Scientist: The site on this target, an OsmC family peroxiredoxin from Bacteroidota, mixes acidic and basic side chains with glycine-rich loop backbone and a strand bearing leucines. How can an antibody Fv satisfy charges, bare backbone and greasy surface all at once?

The target sequence is: MSEITRPVKASLGKEHYATKLSIGPHQLLGDEPEKKGGGDAGPTPSELLLSALASCILITVRMYADRKEWPLESIEIEVDLAEREVQSDGFHSRIVKKLTLNGNLSEDQIERLMQVSERCPVAKTLLGHVTIENIN

The starting heavy chain (HC) and light chain (LC) variable domains are: VH: QVQLQQSGAELVRPGTSVKVSCKASGYTFDVIAMEWIKQRPGQGLEWIGVIYLFNLRVNYNEKFRVKATLTADKSSSTAYMQLSSLTSDDSAVYFCARNDFEYWGQGTLVTVSA VL: DIVMTQAAPSVPVTPGESVSISCRSSKSLQYSEDKSNLFWFLQRPGQSPQVLIYRATDRHSGVPDRFSGSGSGTAFTLRISRVEAEDVGVYYCMQKYEKPRTFGSGTRLEIK

Predicted starting complex, target first:
């Protein structure tokens, strides 16, 4: 059993391009917009990537605030792929985020939570070394 | 066998509502969205909207946003379209079709008569 | 909304001849280098529409090869070679490039 994540299993039939994703008991659907030949039945692959980052940030901030018993009422985030440029070594991408912290928090607490938000595991993975290997 | 079986013809009075059903079989219902199309006698085809069956999200043609309500029941593999505040302009054949438009229901005639 | 125009409301044809049916869109339907999100349907009297062509050029499974689609961007053509009696009906184009989906007004194929 994987110590990190459950495997993501995915399937796509002949229809363009609703892709069913299964992670244990959980199911998601991805697609493309009609303007790209899809059915618009779900978010695009890039949007799913941004969704993973958004979720990771919110969970990490909530866990830290709860451990410190700080009065964080709610958290909101917007994540966007602002740029993607082809370079000689692949895509160079700029992802932007806007985090909103709601609660009776001091300025020091806000500053700390902003620092913590940059250290979520998905962010670390995106900013670190990643290999993608074919397993035969 | 993929099949979309629609409910039977309806003869109804103005100002009432009607609900048309579209029962799907032969494929995985919740992956492929369902489209609804109107055809008045002697006229062309108008798109009413689409229901995405995975999460029951609906997008309407603005012309039908108030007139039509799209729903579905995953347990019975059935999509529904309700038409409200019926007028003679609503007299038409209504089709369901899979999102790929490969399979269509047989059509349901709705006649609104005073 | 994207307007789909089929200029000819009907086309008479002698059995065995070829015919072309035109469709224009008010906006490009092209979503890739050589693919446009355009459908052609045939509706025979008393029946539901049936898909003939998708992505402007791809014939649906089981559709005879005498049906062919061409064009891209904003101008599209359905060609029917060696027209048969079973081809009688109304031919519609439809765009699935965006919502709302929109149809052409139809072109009725009539045997002389």
């Amino acid at each position: 059993m994987s110590e990190i994540t459950r495997p993501v299993k995915a399937s796509l039939g002949k229809e363009h391009y609703a892709t069913k994703l299964s992670i244990g008991p959980h199911q998601l659907l991805g697609d493309e917009p009609e303007k790209k030949g899809g059915g618009d039945a779900g978010p695009t692959p890039s949007e799913l990537l941004l969704s993973a980052l958004a979720s990771c940030i919110l969970i990490t901030v909530r866990m830290y605030a709860d451990r410190k018993e700080w009065p964080l009422e709610s958290i909101e985030i917007e994540v966007d792929l602002a740029e993607r440029e082809v370079q000689s070594d692949g895509f160079h991408s700029r992802i932007v985020k806007k985090l909103t912290l709601n609660g009776n928090l001091s300025e020091d607490q806000i500053e700390r939570l902003m620092q913590v938000s940059e250290r979520c595991p998905v962010a670390k993975t995106l900013l670190g070394h990643v290999t993608i290997e074919n397993i035969n | 066998q993929v099949q979309l079986q629609q409910s039977g013809a309806e003869l109804v009075r103005p100002g009432t509502s009607v609900k048309v059903s579209c029962k799907a079989s032969g494929y995985t219902f919740d992956v492929i969205a369902m489209e609804w199309i109107k055809q008045r006698p002697g006229q062309g085809l108008e798109w009413i909207g689409v229901i995405y069956l995975f999460n029951l999200r609906v997008n309407y043609n603005e012309k039908f946003r108030v007139k039509a309500t799209l729903t579905a029941d995953k347990s019975s593999s059935t999509a529904y379209m309700q038409l409200s505040s019926l007028t003679s302009d609503d007299s038409a054949v209504y089709f369901c079709a899979r999102n790929d438009f490969e399979y269509w229901g047989q059509g349901t005639l709705v006649t609104v008569s005073a | 909304d994207i307007v789909m125009t089929q200029a000819a409301p009907s086309v008479p044809v002698t059995p065995g001849e070829s015919v072309s049916i035109s469709c224009r869109s008010s906006k490009s339907l092209q979503y890739s280098e050589d693919k446009s999100n355009l459908f052609w349907f045939l509706q025979r009297p008393g029946q539901s529409p049936q898909v003939l062509i998708y992505r402007a050029t791809d014939r649906h499974s089981g559709v005879p090869d005498r049906f062919s689609g061409s064009g891209s961007g904003t101008a599209f053509t359905l060609r029917i070679s060696r027209v048969e009696a079973e081809d009688v009906g109304v031919y519609y184009c439809m765009q699935k490039y965006e919502k709302p989906r929109t149809f052409g007004s139809g072109t009725r194929l009539e045997i002389k």

Colleague: We can examine that through substitutions, comparing each round with the working design, the best one so far. Every structure and outcome here is a computed prediction, with no laboratory measurement behind it. Residues are numbered sequentially along each chain, without an antibody numbering scheme.

Scientist: What does HC Phe54His do, in CDR-H2?

Colleague: It is predicted to impair binding severely. The phenylalanine lies against target Gln27, Leu28 and Leu29, while the histidine variant yields no reliable bound arrangement. A smaller, more polar ring probably suits this leucine-bearing strand poorly.

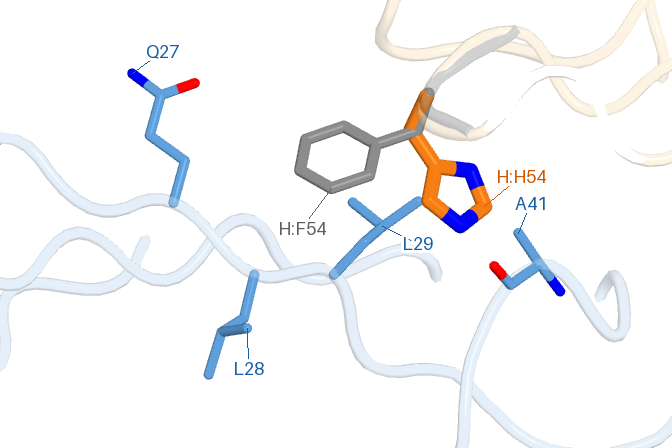
HC Phe54His, laid onto the earlier design's pose, near target Gln27, Leu28 and Leu29, with the old side chain gray, the new one orange and target residues blue. These views use one predicted model apiece and draw its polar contacts as dashes; the text counts only contacts that most of the models share.

Scientist: And LC Lys96Ile, in CDR-L3?

Colleague: That is computed to be strongly unfavorable. The lysine only grazes target Glu34, yet with isoleucine the antibody cannot be placed with confidence. Losing a positive charge near an acid may matter, but so faint a contact doesn't explain so large an effect.

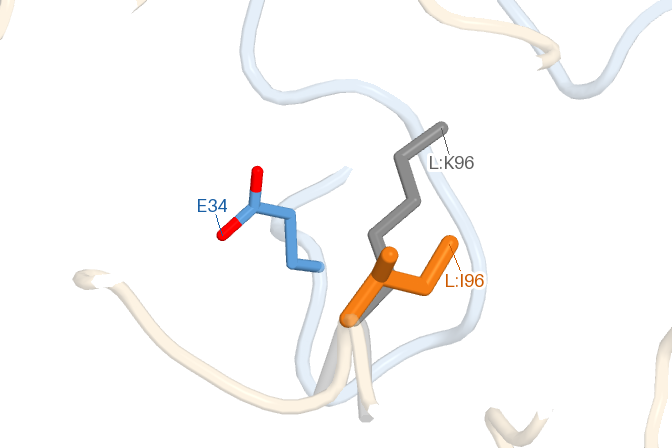
LC Lys96Ile beside target Glu34.

Scientist: How does LC Tyr31Ser fare in CDR-L1?

Colleague: Predicted binding is essentially unchanged, so tyrosine stays. Its ring rests on target Lys36 and Gly37, whereas serine just brushes Lys35 and Lys36. Elsewhere, LC Arg55 gains a hydrogen bond to target Tyr17. Either that compensates or the ring contributes little.

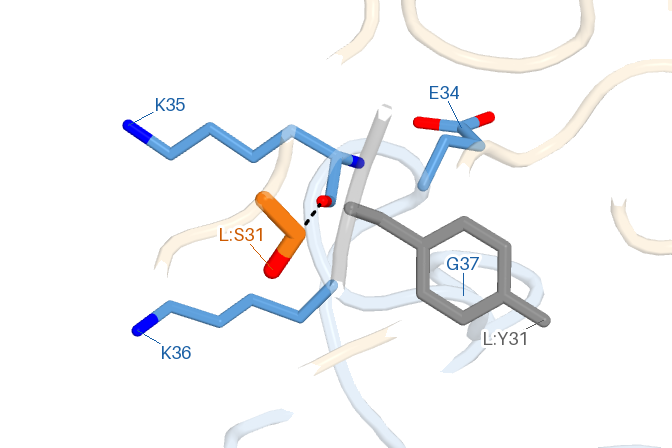
LC Tyr31Ser with target Glu34, Lys35, Lys36 and Gly37.

Scientist: What about HC Phe54Tyr?

Colleague: The substitution is predicted to diminish binding. Tyrosine forms a hydrogen bond to the backbone of target Gln27 and still touches Leu29, but loses Leu28. A hydroxyl must shed water to enter an interface, and the new bond may not repay that cost.

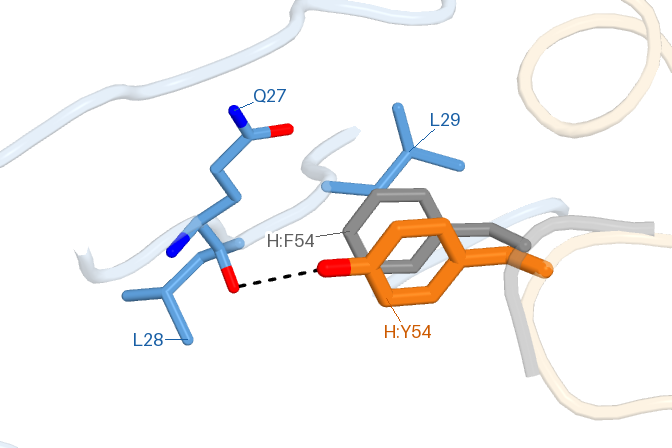
HC Phe54Tyr against target Gln27, Leu28 and Leu29.

Scientist: What happens with HC Glu102Asp, in CDR-H3?

Colleague: It is predicted to improve binding, and it enters the working design. Neither acid makes steady contact with the target here, so the effect looks indirect. HC Asp100 loses its repulsive approach to target Glu15 and gains hydrogen bonds to the backbone and side chain of His16. LC Tyr54 also takes over from LC Arg55 in leaning against that histidine. Shortening the side chain by one carbon may let CDR-H3 settle differently.

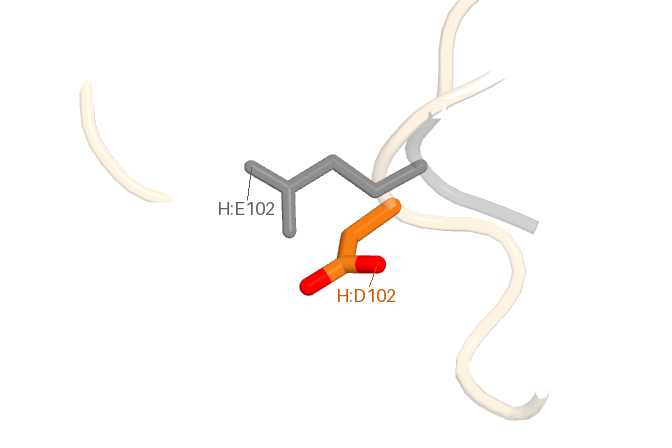
HC Glu102Asp, with no target residue close enough to be drawn.

Scientist: And HC Phe54Leu?

Colleague: Leucine is computed to be unfavorable. It keeps contact with target Leu28 and Leu29 but not Gln27, and the salt bridge from HC Arg98 to target Glu15 disappears. I infer that hydrophobicity alone is insufficient, and that a broad ring covers this strand better.

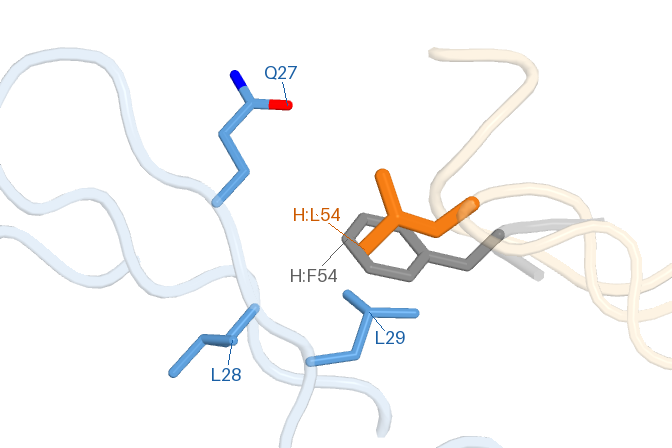
HC Phe54Leu against target Gln27, Leu28 and Leu29.

Scientist: How about HC Asp100Leu/LC Asn37Lys/LC Lys99Asp together?

Colleague: The combination is predicted to diminish binding sharply, and no trustworthy complex emerges. In the working design, HC Asp100 hydrogen-bonds to target His16, LC Asn37 bonds to the backbone of target Glu34, and LC Lys99 forms salt bridges with target Glu34 and Asp40. Putting an acid between those acids is a plausible culprit, but the substitutions cannot be judged separately.

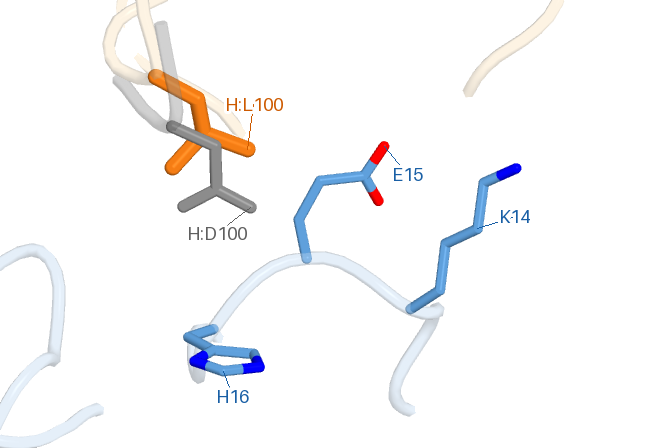
HC Asp100Leu near target Lys14, Glu15 and His16.

Scientist: What does HC Tyr52Asn do in CDR-H2?

Colleague: The computed effect is highly unfavorable. Tyrosine hydrogen-bonds to the backbone of target Gly39 while lying across Asp40 and Ala41. Asparagine offers only a bond to the Ala41 backbone. HC Arg57 also loses its bond to the target Asp40 backbone, LC Glu98 its salt bridge to target Lys35, and LC Arg101 its close fit against target Glu34. The ring may hold this loop in register for the other contacts.

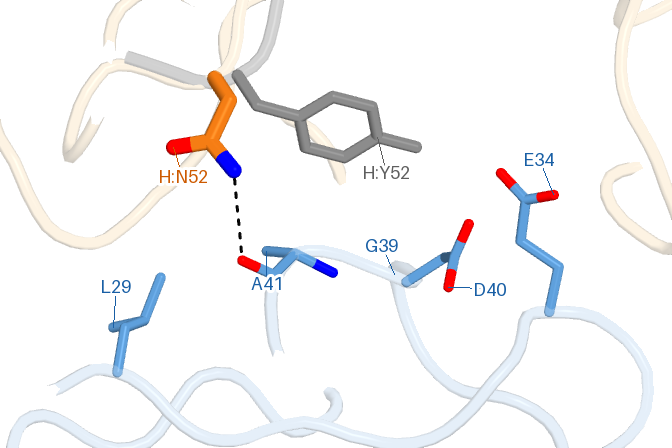
HC Tyr52Asn with target Glu34, Gly39, Asp40 and Ala41.

Scientist: And nearby, HC Arg57His?

Colleague: This is predicted to impair binding. Arginine engages target Asp40 through both a salt bridge and a backbone hydrogen bond, while histidine makes no lasting contact. Being shorter and mostly neutral, it probably lacks the reach and charge to do either job.

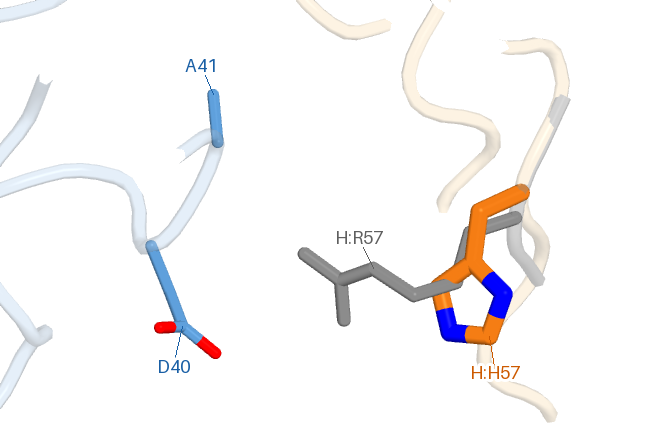
HC Arg57His near target Asp40 and Ala41.

Scientist: What comes of HC Asn99Ile in CDR-H3?

Colleague: Isoleucine is predicted to diminish binding. The asparagine lightly touches target His16 and Gly39, and its replacement sits more firmly against Gly39. However, HC Arg98 loses its salt bridge to target Glu15, HC Asp100 its bond to the target His16 side chain, and LC Tyr31 its contact with target Lys35. A branched, greasy residue may unsettle its polar neighbors.

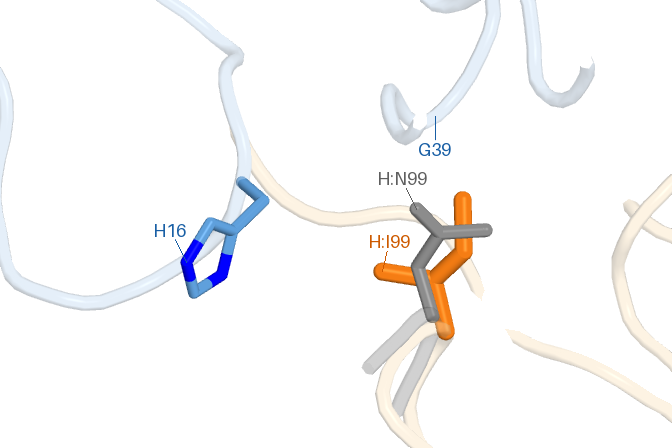
HC Asn99Ile near target His16 and Gly39.

Scientist: What about HC Thr28Asp/LC Tyr31Gln/LC Asn37Gly?

Colleague: Together they are predicted to boost binding, and all are carried forward. In CDR-H1, HC Asp28 forms a salt bridge with target Lys20, where threonine had no steady partner. LC Gln31 gives up the tyrosine's contact with target Lys36, keeps Lys35 and Gly37, and hydrogen-bonds to the Glu34 backbone. LC Gly37 loses the asparagine's bond to that same backbone, so the role effectively passes to glutamine. The new charge pair could well help, but no substitution here can take the credit alone.

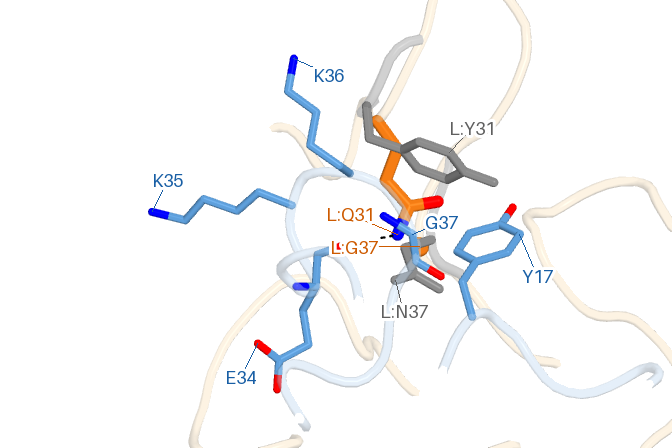
LC Tyr31Gln/Asn37Gly with target Glu34, Lys35, Lys36 and Gly37.

Scientist: How does HC Phe54Tyr/Asp100His/Asp102Tyr compare with that design?

Colleague: The set is computed to be unfavorable. HC Tyr54 bonds to the target Gln27 backbone and touches both leucines. HC His100 stays against target Glu15 but lacks the aspartate's bonds to His16, although LC Arg55 gains one there. HC Tyr102 removes a like-charge approach to target Glu15 and makes no steady contact. Meanwhile, HC Asp28 loses its salt bridge, and HC Val31 leaves target Lys20 and Leu29. Phe54Tyr is unfavorable alone in the earlier design, but its share here is uncertain.

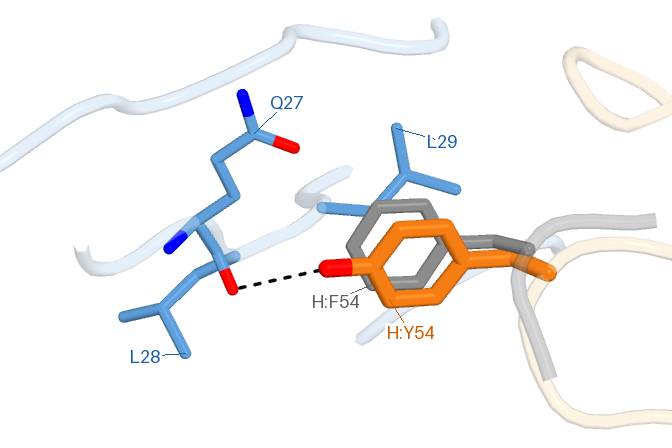
HC Phe54Tyr against target Gln27, Leu28 and Leu29.

Scientist: And LC Tyr54Phe, in the framework?

Colleague: It is computed to be about neutral, and the working design keeps tyrosine. Both rings rest against target His16, which suggests that the hydroxyl adds little.

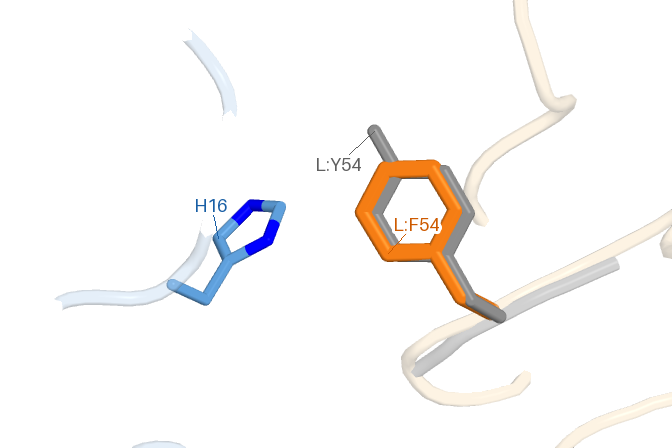
LC Tyr54Phe beside target His16.

Scientist: What does HC Tyr52Asn do in the current working design?

Colleague: It is predicted to impair binding here too, though less drastically. Asparagine again trades the tyrosine's contacts for a bond to the target Ala41 backbone, and HC Arg57 again loses its bond to the target Asp40 backbone. HC Asp100 also slips away from target Glu15, and LC Gln31 from target Gly37. The contacts don't show why the penalty is smaller.

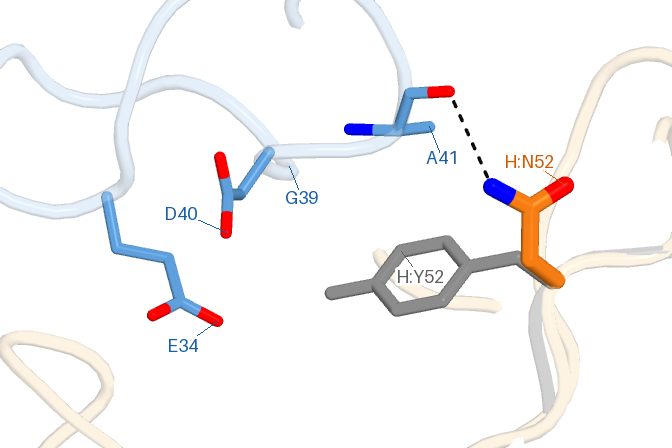
HC Tyr52Asn with target Glu34, Gly39, Asp40 and Ala41.

Scientist: And the longer amide, HC Tyr52Gln?

Colleague: Glutamine is predicted to diminish binding greatly. It touches target Ala41 but loses the Gly39 hydrogen bond and the Asp40 contact, while LC Lys96 and LC Arg101 no longer nestle against target Glu34. Neither amide seems able to replace a flat ring that holds a hydroxyl at its tip.

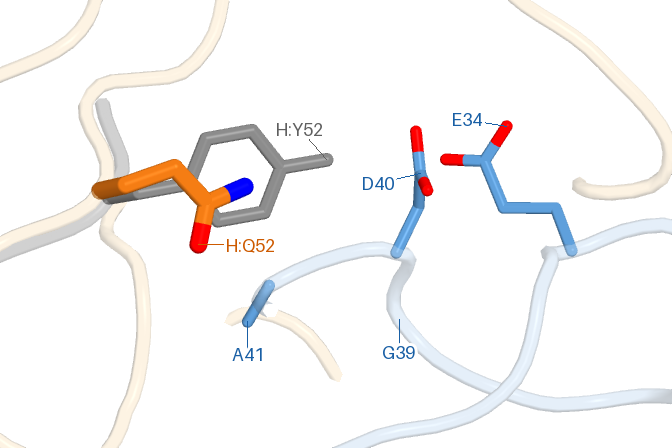
HC Tyr52Gln with target Glu34, Gly39, Asp40 and Ala41.

Scientist: What about HC Phe54Trp?

Colleague: Predicted binding stays about level, so phenylalanine remains. Tryptophan covers target Gln27, Leu28 and Leu29 and extends to Lys20, but HC Val31 loses its own contact with that lysine. The patch appears to accept a larger, mostly nonpolar ring, with the extra reach merely replacing a neighbor's contact.

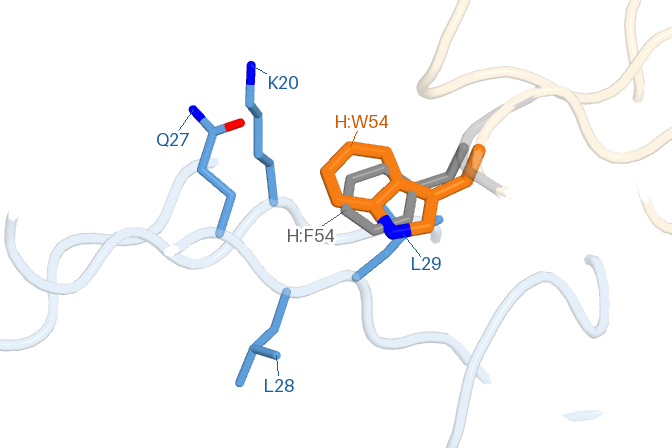
HC Phe54Trp against target Lys20, Gln27, Leu28 and Leu29.

Scientist: What is the effect of HC Ile32Glu/HC Asp100Leu/LC Tyr97Leu?

Colleague: This combination is predicted to impair binding. HC Glu32 puts a negative charge beside target Glu15, where isoleucine fits snugly. HC Leu100 touches Glu15 but loses the hydrogen bonds to target His16. LC Leu97 still meets target Lys35, without the tyrosine's backbone-to-backbone bond. LC Arg55 switches its hydrogen bond from target Tyr17 to His16, LC Tyr54 leaves His16, and LC Lys96 leaves target Glu34. Repulsion and lost hydrogen bonds may both contribute.

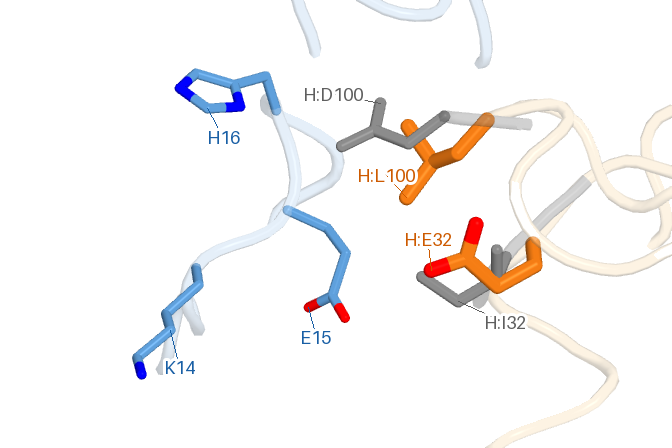
HC Ile32Glu/Asp100Leu near target Lys14, Glu15 and His16.

Scientist: Which design comes out best overall?

Colleague: The one carrying HC Thr28Asp/Glu102Asp and LC Tyr31Gln/Asn37Gly. It is predicted to bind far better than the start, although the modelled interface is only moderately confident.

Its sequences are: VH: QVQLQQSGAELVRPGTSVKVSCKASGYDFDVIAMEWIKQRPGQGLEWIGVIYLFNLRVNYNEKFRVKATLTADKSSSTAYMQLSSLTSDDSAVYFCARNDFDYWGQGTLVTVSA VL: DIVMTQAAPSVPVTPGESVSISCRSSKSLQQSEDKSGLFWFLQRPGQSPQVLIYRATDRHSGVPDRFSGSGSGTAFTLRISRVEAEDVGVYYCMQKYEKPRTFGSGTRLEIK

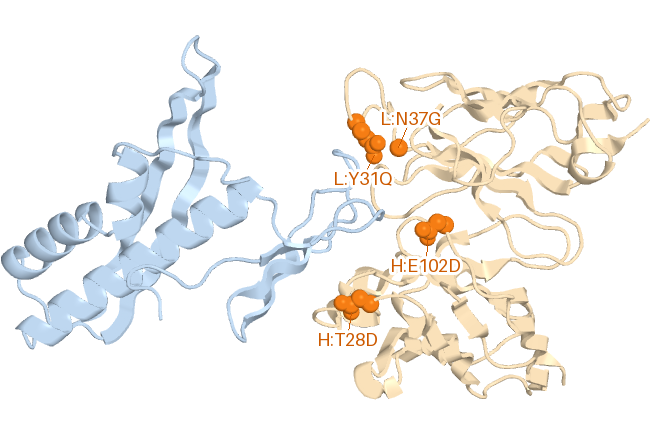
The whole final complex, with the target pale blue, the binder pale orange and the side chains that differ from the start as orange spheres.

Scientist: So what does this target want from a binder?

Colleague: The predictions favor aromatic anchors surrounded by matched polar contacts. HC position 54 needs a large, mostly nonpolar ring, phenylalanine or tryptophan, over target Gln27, Leu28 and Leu29. HC position 52 favors tyrosine across target Gly39 to Ala41.

Positive side chains suit target Glu34 and Asp40. Single substitutions support keeping HC Arg57 and LC Lys96, while LC Lys99 and LC Arg101 supply modelled salt bridges. Around target Glu15 and His16, the favored arrangement has HC Ile32, Arg98, Asn99 and Asp100, with aspartate preferred to glutamate at HC position 102. The evidence for HC Ile32 and Asp100 comes only from grouped substitutions, as does that for HC Asp28 opposite target Lys20 and for LC Gln31 with LC Gly37. LC position 31 tolerates a small side chain, and LC position 54 accepts tyrosine or phenylalanine.

The predictions argue against amides at HC position 52, against histidine, tyrosine or leucine at HC position 54, and against isoleucine at HC position 99 or LC position 96. More tentatively, they discourage adding acids directly opposite the target's acids. A new contact is worth little if it costs the ones around it.